The target is an NAD-dependent epimerase/dehydratase family protein from Bacilli, possibly a single domain of it.

Target sequence: MKNILITGTNSYSRNSLSSWLTRYPDDYSIDTISLRDNAWKAKDFSYYDVVFHVAGIAHVSSDPNMEEEYYRVNRDLTIETAEKAKRDGAEQFIFMTVL

Starting nanobody binder, numbered sequentially along the chain: QVQLQESGGGLVQAGGSLRLSCAASGSTLSIILMGWYRQAPGKEREFVAGIFEADYTRYADSVKGRFTISRDNAKNTVYLQMNSLKPEDTAVYYCAVNLGMVNIFREPEESEYDYWGQGTQVTVSS

Computed backbone of the complex, before any changes:
């Protein structure tokens, strides 16, 4: 049994991965948490063996400045979440993109 | 589908410098990790450098302090700046990318890279 936390800013992406993993209920225990606000910073990640971080593909307009800012924010959030997962003792941090 | 095109190889004297480029095209928004490998004649292909984001770079011990990997996401291009070149750096250099998933708490294995370039020859004369 592996305890898994799914993180990300997009609920569809988190829920889709959760639904896929629940096909194997004897192998995984799955929680999800949104990264859209700061509540995740107070959550204790030490229960989890694996943090699955799901980044969505940018759906911004063709404006290059908005696209670049979207990627910068997602990168910073990914790094911050990975550092917390490491501090809290997670064994793995899996970065995943969804097209 | 991702296509990779290396450039910047060539012949250089020991102590010299080269900058390798690898331009990615196709479904590049899925690219998570980019890296460089090299293969000298009669040897197995070996890791040189990898980059996840600007803050997460890794280098083989034999190139630390001499080689620098960098990434330009606007151009979908990864670079390898090679300084203080030695004859032992002579090899075909390959660009490689990972799509999908990566465990960033450990260095990826060679088998985890999904697409490879055709390679560019670097020759360092003594």
């Amino acid at each position: 049994m592996k305890n898994i936390l799914i993180t990300g800013t997009n609920s569809y992406s988190r829920n889709s991965l959760s639904s896929w993993l629940t096909r194997y209920p004897d192998d995984y225990s799955i929680d999800t948490i949104s990264l859209r606000d700061n509540a995740w910073k107070a959550k204790d990640f030490s229960y989890y063996d694996v943090v699955f971080h799901v980044a969505g593909i940018a759906h911004v307009s063709s404006d290059p400045n908005m696209e670049e800012e979207y990627y910068r924010v997602n990168r910073d959030l990914t790094i911050e979440t990975a550092e917390k997962a490491k501090r809290d003792g997670a064994e793995q941090f899996i970065f995943m993109t969804v097209l | 589908q991702v296509q990779l095109q290396e450039s910047g190889g060539g012949l250089v004297q020991a102590g010299g410098s080269l900058r390798l480029s690898c331009a990615a095209s196709g479904s590049t928004l899925s690219i998570i990790l980019m890296g460089w490998y090299r293969q000298a004649p009669g040897k197995e292909r070996e890791f040189v450098a990898g980059i996840f984001e600007a803050d997460y770079t890794r280098y083989a011990d034999s190139v630390k302090g001499r080689f620098t990997i960098s990434r330009d996401n606007a151009k979908n291009t990864v670079y390898l700046q090679m300084n203080s070149l030695k004859p032992e750096d002579t090899a075909v250099y390959y660009c490689a990318v990972n799509l999908g998933m990566v465990n960033i708490f450990r260095e990826p294995e060679e088998s985890e890279y999904d697409y490879w370039g055709q390679g560019t020859q670097v020759t360092v004369s003594s």

Every structure and every effect on binding described here came from a prediction model, not a laboratory test.

Upon mutation of the binder's tyrosine 56 to histidine, glycine 100 to serine and phenylalanine 105 to tryptophan, the complex was predicted to form less readily. In CDR3 of the starting design, Gly100 had made a backbone hydrogen bond with the target's Thr97, and Phe105 had lain against target Ala85, Lys86, Glu91, Gln92 and Phe93. The variant could not be placed reliably, so no single cause emerged, and the starting design remained the reference.

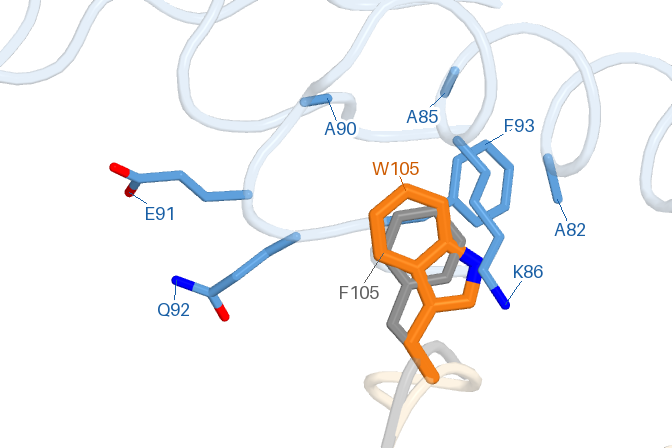
Phenylalanine 105 to tryptophan near target Ala85, Lys86 and Phe93, with the old side chain gray, the new one orange and target residues blue. The close-ups each come from a single predicted structure, whose polar contacts are dashed; the text follows the consensus of the predictions, so the two can differ.

On changing serine 30 to tyrosine in CDR1, predicted binding was essentially unaffected. Serine had touched the target's Leu99, whereas the ring reached target Ile57, Tyr71, Phe95 and Thr97. The broader contact brought no clear benefit, and the mutation was not kept.

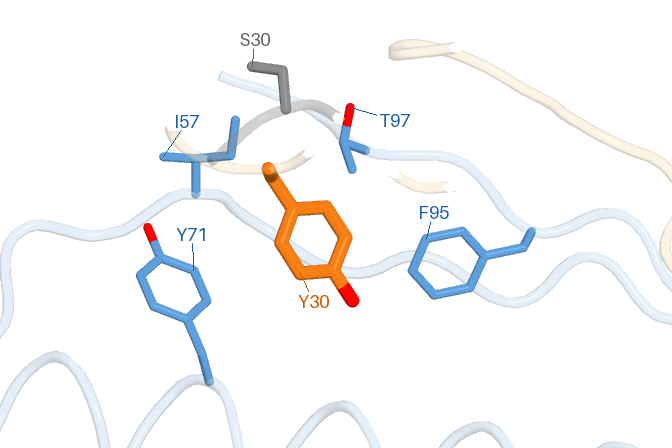
Serine 30 to tyrosine, with target Ile57, Tyr71, Phe95 and Thr97.

For asparagine 103 to aspartate in CDR3, the model expected binding to rise. Both side chains hydrogen-bonded to the target's Gln92 and rested against its Ile94, but aspartate added a hydrogen bond to the backbone of target Phe93. A carboxylate is a good acceptor for a backbone NH, which may explain the gain. This variant became the reference.

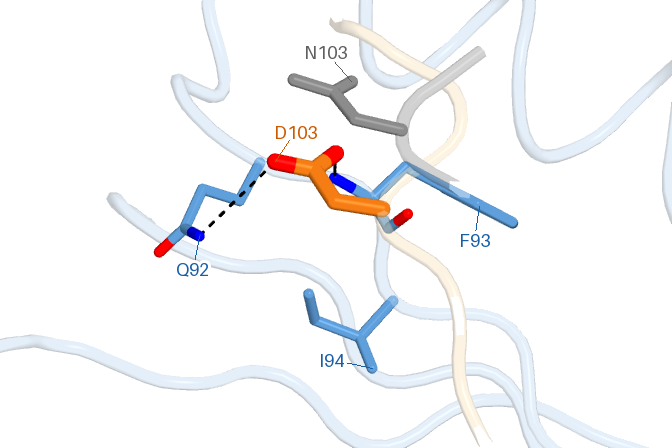
Asparagine 103 to aspartate, with target Gln92, Phe93 and Ile94.

For leucine 29 to glycine, serine 30 to tryptophan and glycine 100 to isoleucine, predicted binding was higher. Position 29 gave up its packing on the target's Ile57. Where serine had made only glancing contacts, Trp30 lay against target Ala55, Ile57, Tyr71, Asn74, Arg75, Phe95 and Thr97 and hydrogen-bonded to the Gly56 backbone. Ile100 formed backbone hydrogen bonds with target Thr97, which glycine had only brushed in the reference. The contributions could not be separated here, and all three mutations were carried forward.

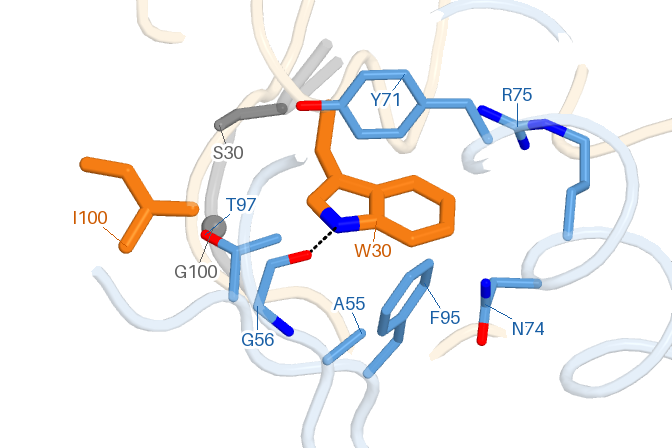
Serine 30 to tryptophan and glycine 100 to isoleucine, with target Gly56, Tyr71, Arg75, Phe95 and Thr97.

Upon mutation of glutamate 53 to isoleucine in CDR2, the modelled complex formed less readily. The residue moved from the target's Ile79 to its Tyr71 and Phe95, while the binder's Phe52 lost target Phe95 and Trp30 lost target Arg75. The new hydrophobic contacts may have come at the expense of these neighbors. The reference was unchanged.

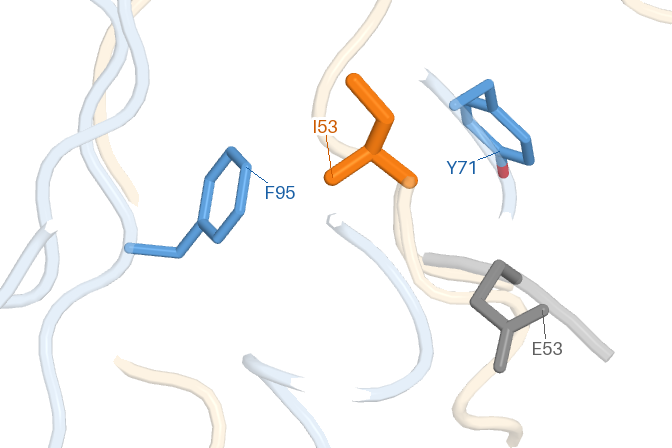
Glutamate 53 to isoleucine, with target Tyr71 and Phe95.

With leucine 99 changed to threonine and isoleucine 104 to methionine, both in CDR3, predicted binding improved. Thr99 kept leucine's backbone hydrogen bond to the target's Thr97. Met104 preserved the backbone pairing and packing with target Phe93 and also reached Thr78 and Phe95, as a longer, more flexible hydrophobic side chain can. Both mutations entered the reference.

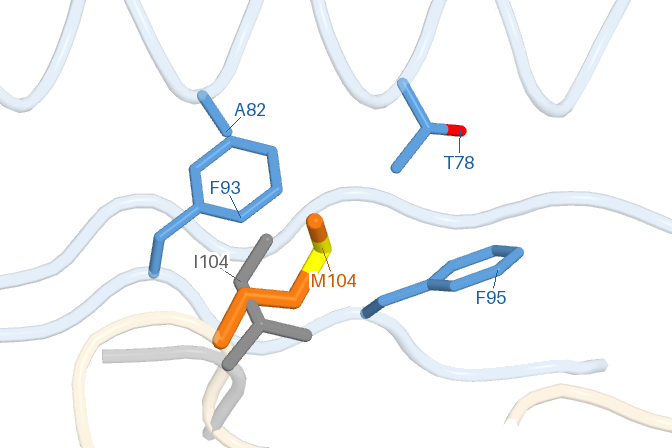
Isoleucine 104 to methionine, with target Thr78, Ala82, Phe93 and Phe95.

For glycine 29 to leucine together with aspartate 103 to lysine, the model expected binding to fall sharply. Leu29 found no stable contact, where glycine had grazed the target. Lys103 still touched target Gln92 but lost aspartate's hydrogen bonds to it and to the Phe93 backbone, consistent with an amine being unable to replace an acceptor. The binder's Trp30 also lost its bond to target Gly56, so either mutation could have been responsible. Neither was kept.

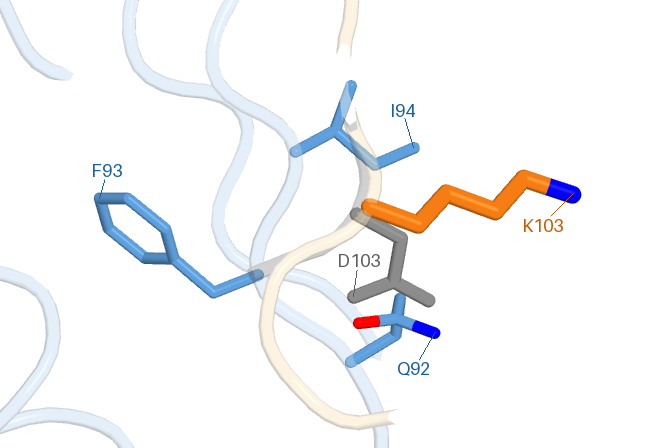
Aspartate 103 to lysine, with target Gln92, Phe93 and Ile94.

For isoleucine 31 to leucine, phenylalanine 52 to tyrosine and phenylalanine 105 to tyrosine, computed binding was lower. Position 31 lost a marginal contact with the target's Arg75. The binder's Phe52 had packed against target Arg75, Thr78, Ile79 and Phe95, but tyrosine held none of these. Tyr105 gained hydrogen bonds to the backbone of target Ala82 and Lys86, evidently too little to offset the other changes. The variant was set aside.

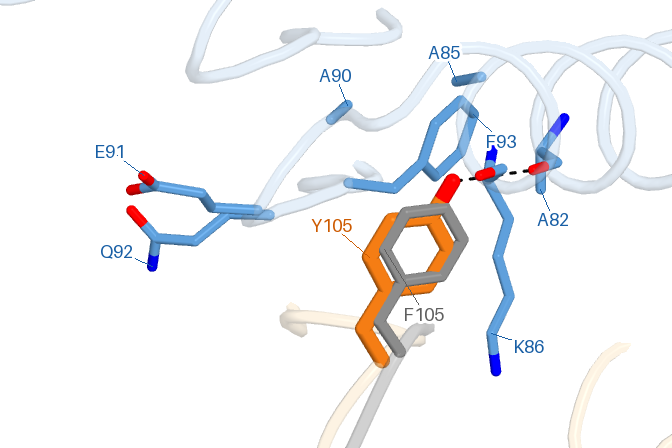
Phenylalanine 105 to tyrosine, with target Ala82, Lys86, Gln92 and Phe93.

Upon mutation of tryptophan 30 to serine, the complex was predicted to form far less readily. The indole's broad packing and its hydrogen bond to target Gly56 gave way to a faint contact with target Thr97, and the binder's Phe52 slipped off target Thr78 and Ile79. This single reversal suggested that Trp30 anchored the surrounding interface, and it stayed in the reference.

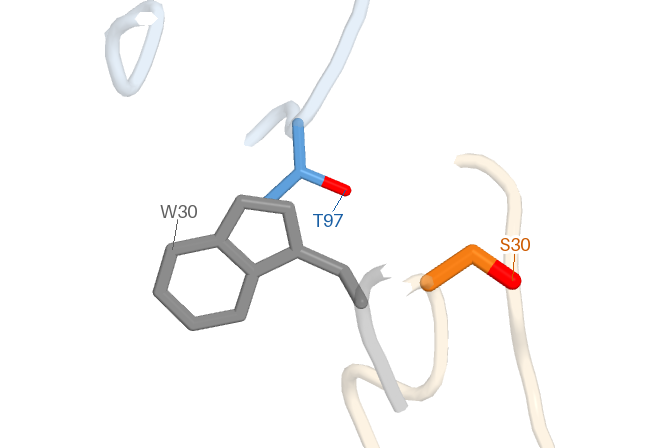
Tryptophan 30 to serine, with target Thr97.

When tryptophan 30 to serine was combined with methionine 101 to alanine, predicted binding suffered greatly. The indole contacts vanished again, and Ala101 only skimmed the target's Ile94 and Met96, against which methionine had packed. Binder residues 99 and 100 also lost their backbone bonds to target Thr97. Because Ser30 alone had been so costly, the share due to alanine was unclear. Both were discarded.

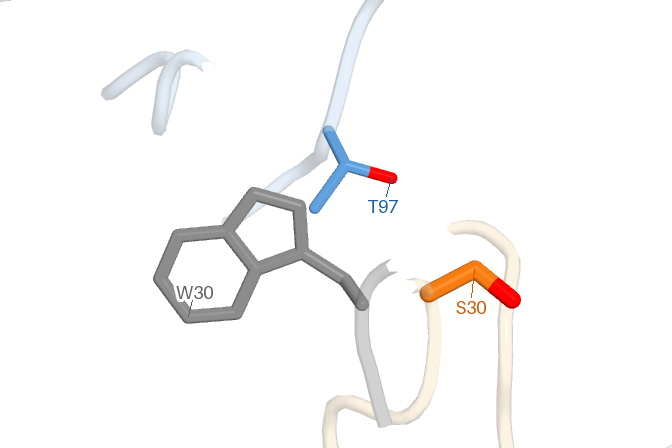
Tryptophan 30 to serine in the double variant, with target Thr97.

For methionine 101 to arginine in CDR3, the model expected binding to hold about level. Arginine lost the target's Ile94 but still lay against its Met96, and the binder's Met104 picked up target Ala82. The long aliphatic part of arginine may have stood in for methionine. The reference retained Met101.

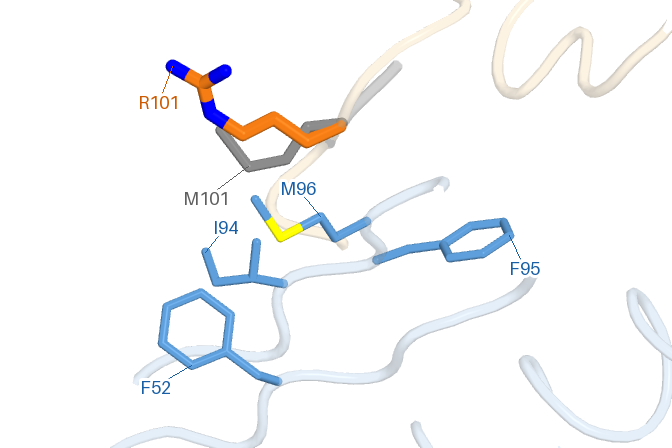
Methionine 101 to arginine, with target Phe52, Ile94, Phe95 and Met96.

For the binder's phenylalanine 52 to glutamine, predicted binding was much lower. Glutamine kept none of the ring's contacts with target Arg75, Thr78, Ile79 and Phe95, and Trp30 lost its hold on target Gly56 and Ile57. Tyrosine had also disengaged here, suggesting that this largely nonpolar patch disfavored a polar tip. Phe52 was retained.

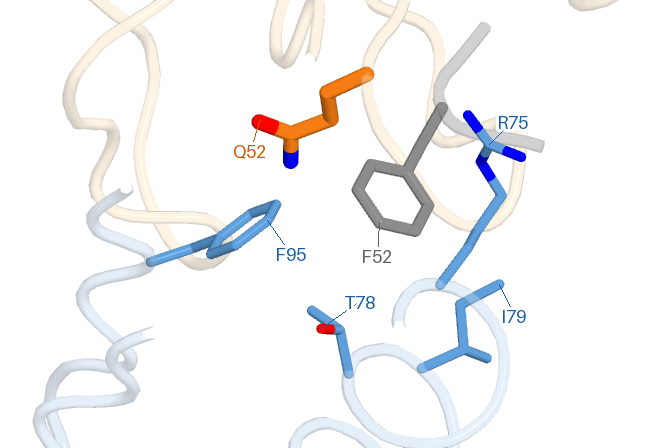
Phenylalanine 52 to glutamine, with target Arg75, Thr78, Ile79 and Phe95.

Upon mutation of glutamate 53 to isoleucine and alanine 54 to serine, the modelled complex formed more readily. In this reference, glutamate had made a salt bridge with the target's Arg75 but also sat near the like charge of its Asp76. Isoleucine removed both interactions and packed against target Arg75 and Phe95, while Ser54 brushed target Ile79, where alanine had no lasting contact. Ile53 alone had lowered predicted binding earlier, so the gain may have depended on Ser54 or on the intervening CDR3 mutations. The pair was carried forward.

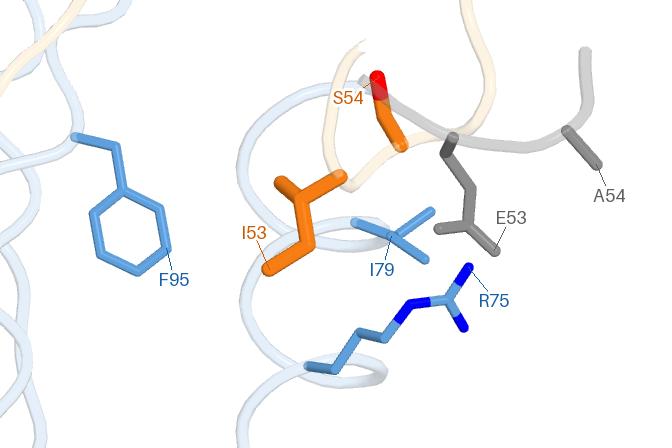
Glutamate 53 to isoleucine and alanine 54 to serine, with target Arg75, Ile79 and Phe95.

On changing aspartate 55 to lysine, valine 102 to tryptophan and phenylalanine 105 to leucine, predicted binding suffered severely. Asp55 had made no persistent contact, but Val102 had paired its backbone with the target's Phe95, and Phe105 had covered target Ala85, Lys86, Ala90, Gln92 and Phe93. Added bulk at 102 or the loss of the ring at 105 might have disturbed CDR3, though no dependable pose was available to show it. The reference stood.

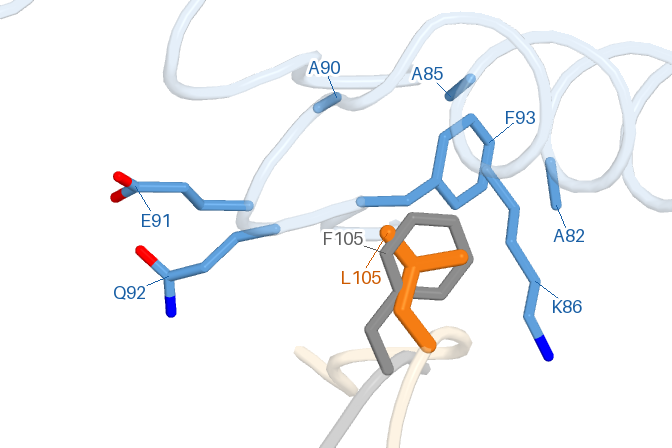
Phenylalanine 105 to leucine, with target Ala85, Lys86, Ala90, Gln92 and Phe93.

For threonine 99 to leucine, the model expected binding to fall steeply. The backbone bond to the target's Thr97 survived, so the residue's own contacts did not explain the result. Elsewhere, Trp30 lost target Gly56 and Arg75, and Asp103 lost target Ile94. Threonine may have acted indirectly by shaping the binder's loops, and it was kept.

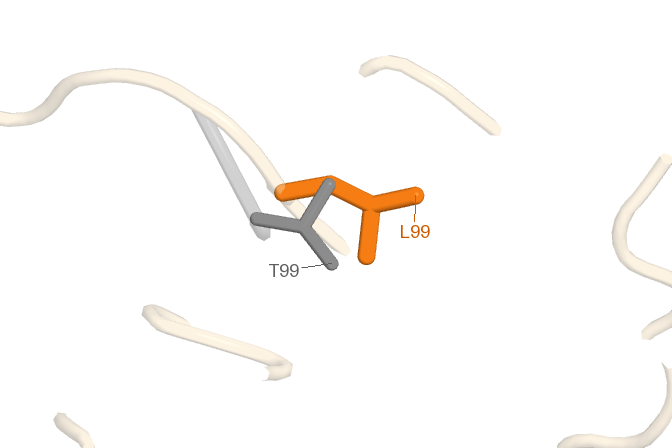
Threonine 99 to leucine, with no target residue close enough to be drawn.

For aspartate 103 to leucine, computed binding was far lower, and the variant had no reliable pose. Leucine is similar in size but cannot make aspartate's side-chain hydrogen bonds to target Gln92 and the Phe93 backbone. With the asparagine and lysine variants, this pointed to a need for a short polar acceptor. Asp103 remained.

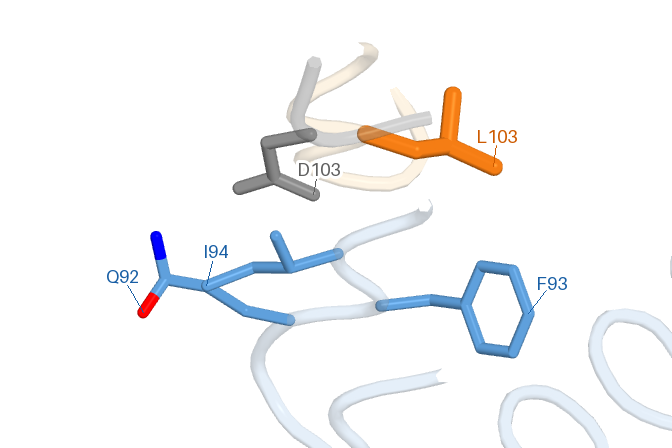
Aspartate 103 to leucine, with target Gln92, Phe93 and Ile94.

Upon mutation of tyrosine 56 to methionine and phenylalanine 105 to arginine, the complex was predicted to form much less readily. Tyr56 had only grazed the target's Lys86, whereas Phe105 had packed extensively there. A positive charge beside that lysine was a plausible liability, but the model could not place the variant with confidence and the mutations were not separated. Neither was adopted.

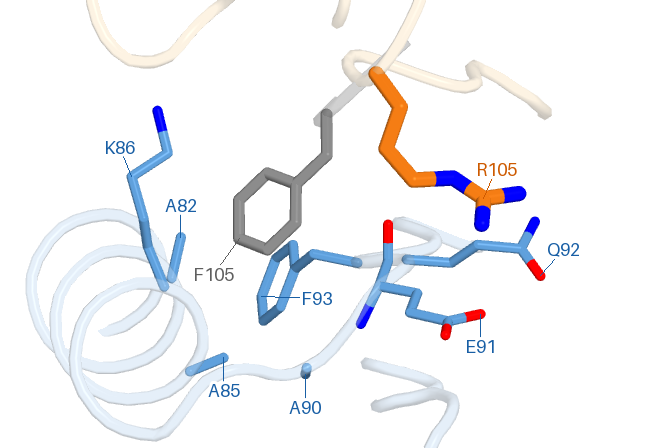
Phenylalanine 105 to arginine, with target Ala85, Lys86, Ala90, Gln92 and Phe93.

The best design overall carried Gly29, Trp30, Ile53, Ser54, Thr99, Ile100, Asp103 and Met104. Its modelled interface was confident, and its predicted binding was far better than that of the starting nanobody.

Final sequence: QVQLQESGGGLVQAGGSLRLSCAASGSTGWIILMGWYRQAPGKEREFVAGIFISDYTRYADSVKGRFTISRDNAKNTVYLQMNSLKPEDTAVYYCAVNTIMVDMFREPEESEYDYWGQGTQVTVSS

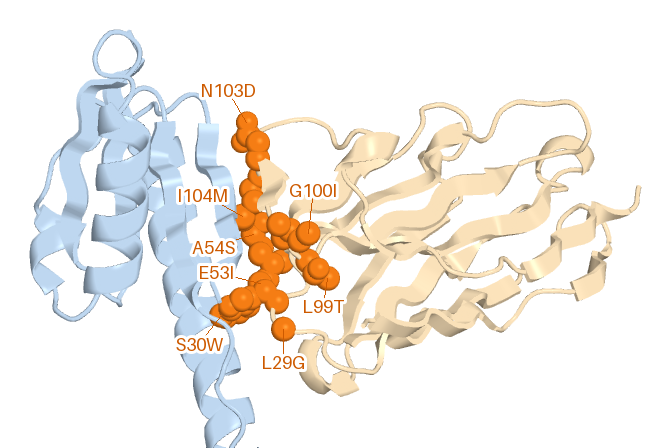
The whole final complex, with the target pale blue, the binder pale orange and the side chains that differ from the start as orange spheres.

The predictions favored a CDR3 running along the target strand from Gln92 to Thr97, with binder residues 100, 102 and 104 pairing through their backbones with target Thr97, Phe95 and Phe93. Along that stretch they favored threonine at 99, a long side chain at 101 and a short acceptor, preferably aspartate, at 103. Methionine at 104 and phenylalanine at 105 covered target Phe93 and its neighbors, although neither was tested alone. Outside CDR3, the model favored tryptophan at 30, against target Tyr71, Arg75 and Phe95, and phenylalanine at 52, while isoleucine at 53 was favored only alongside serine at 54 in the later background.

The changes to avoid, according to the predictions, were shrinking Trp30, making binder position 52 polar, returning 99 to leucine and removing the acceptor at 103. Replacing Phe105 also warranted caution, since every variant that did so had lower predicted binding, though always in company with other mutations.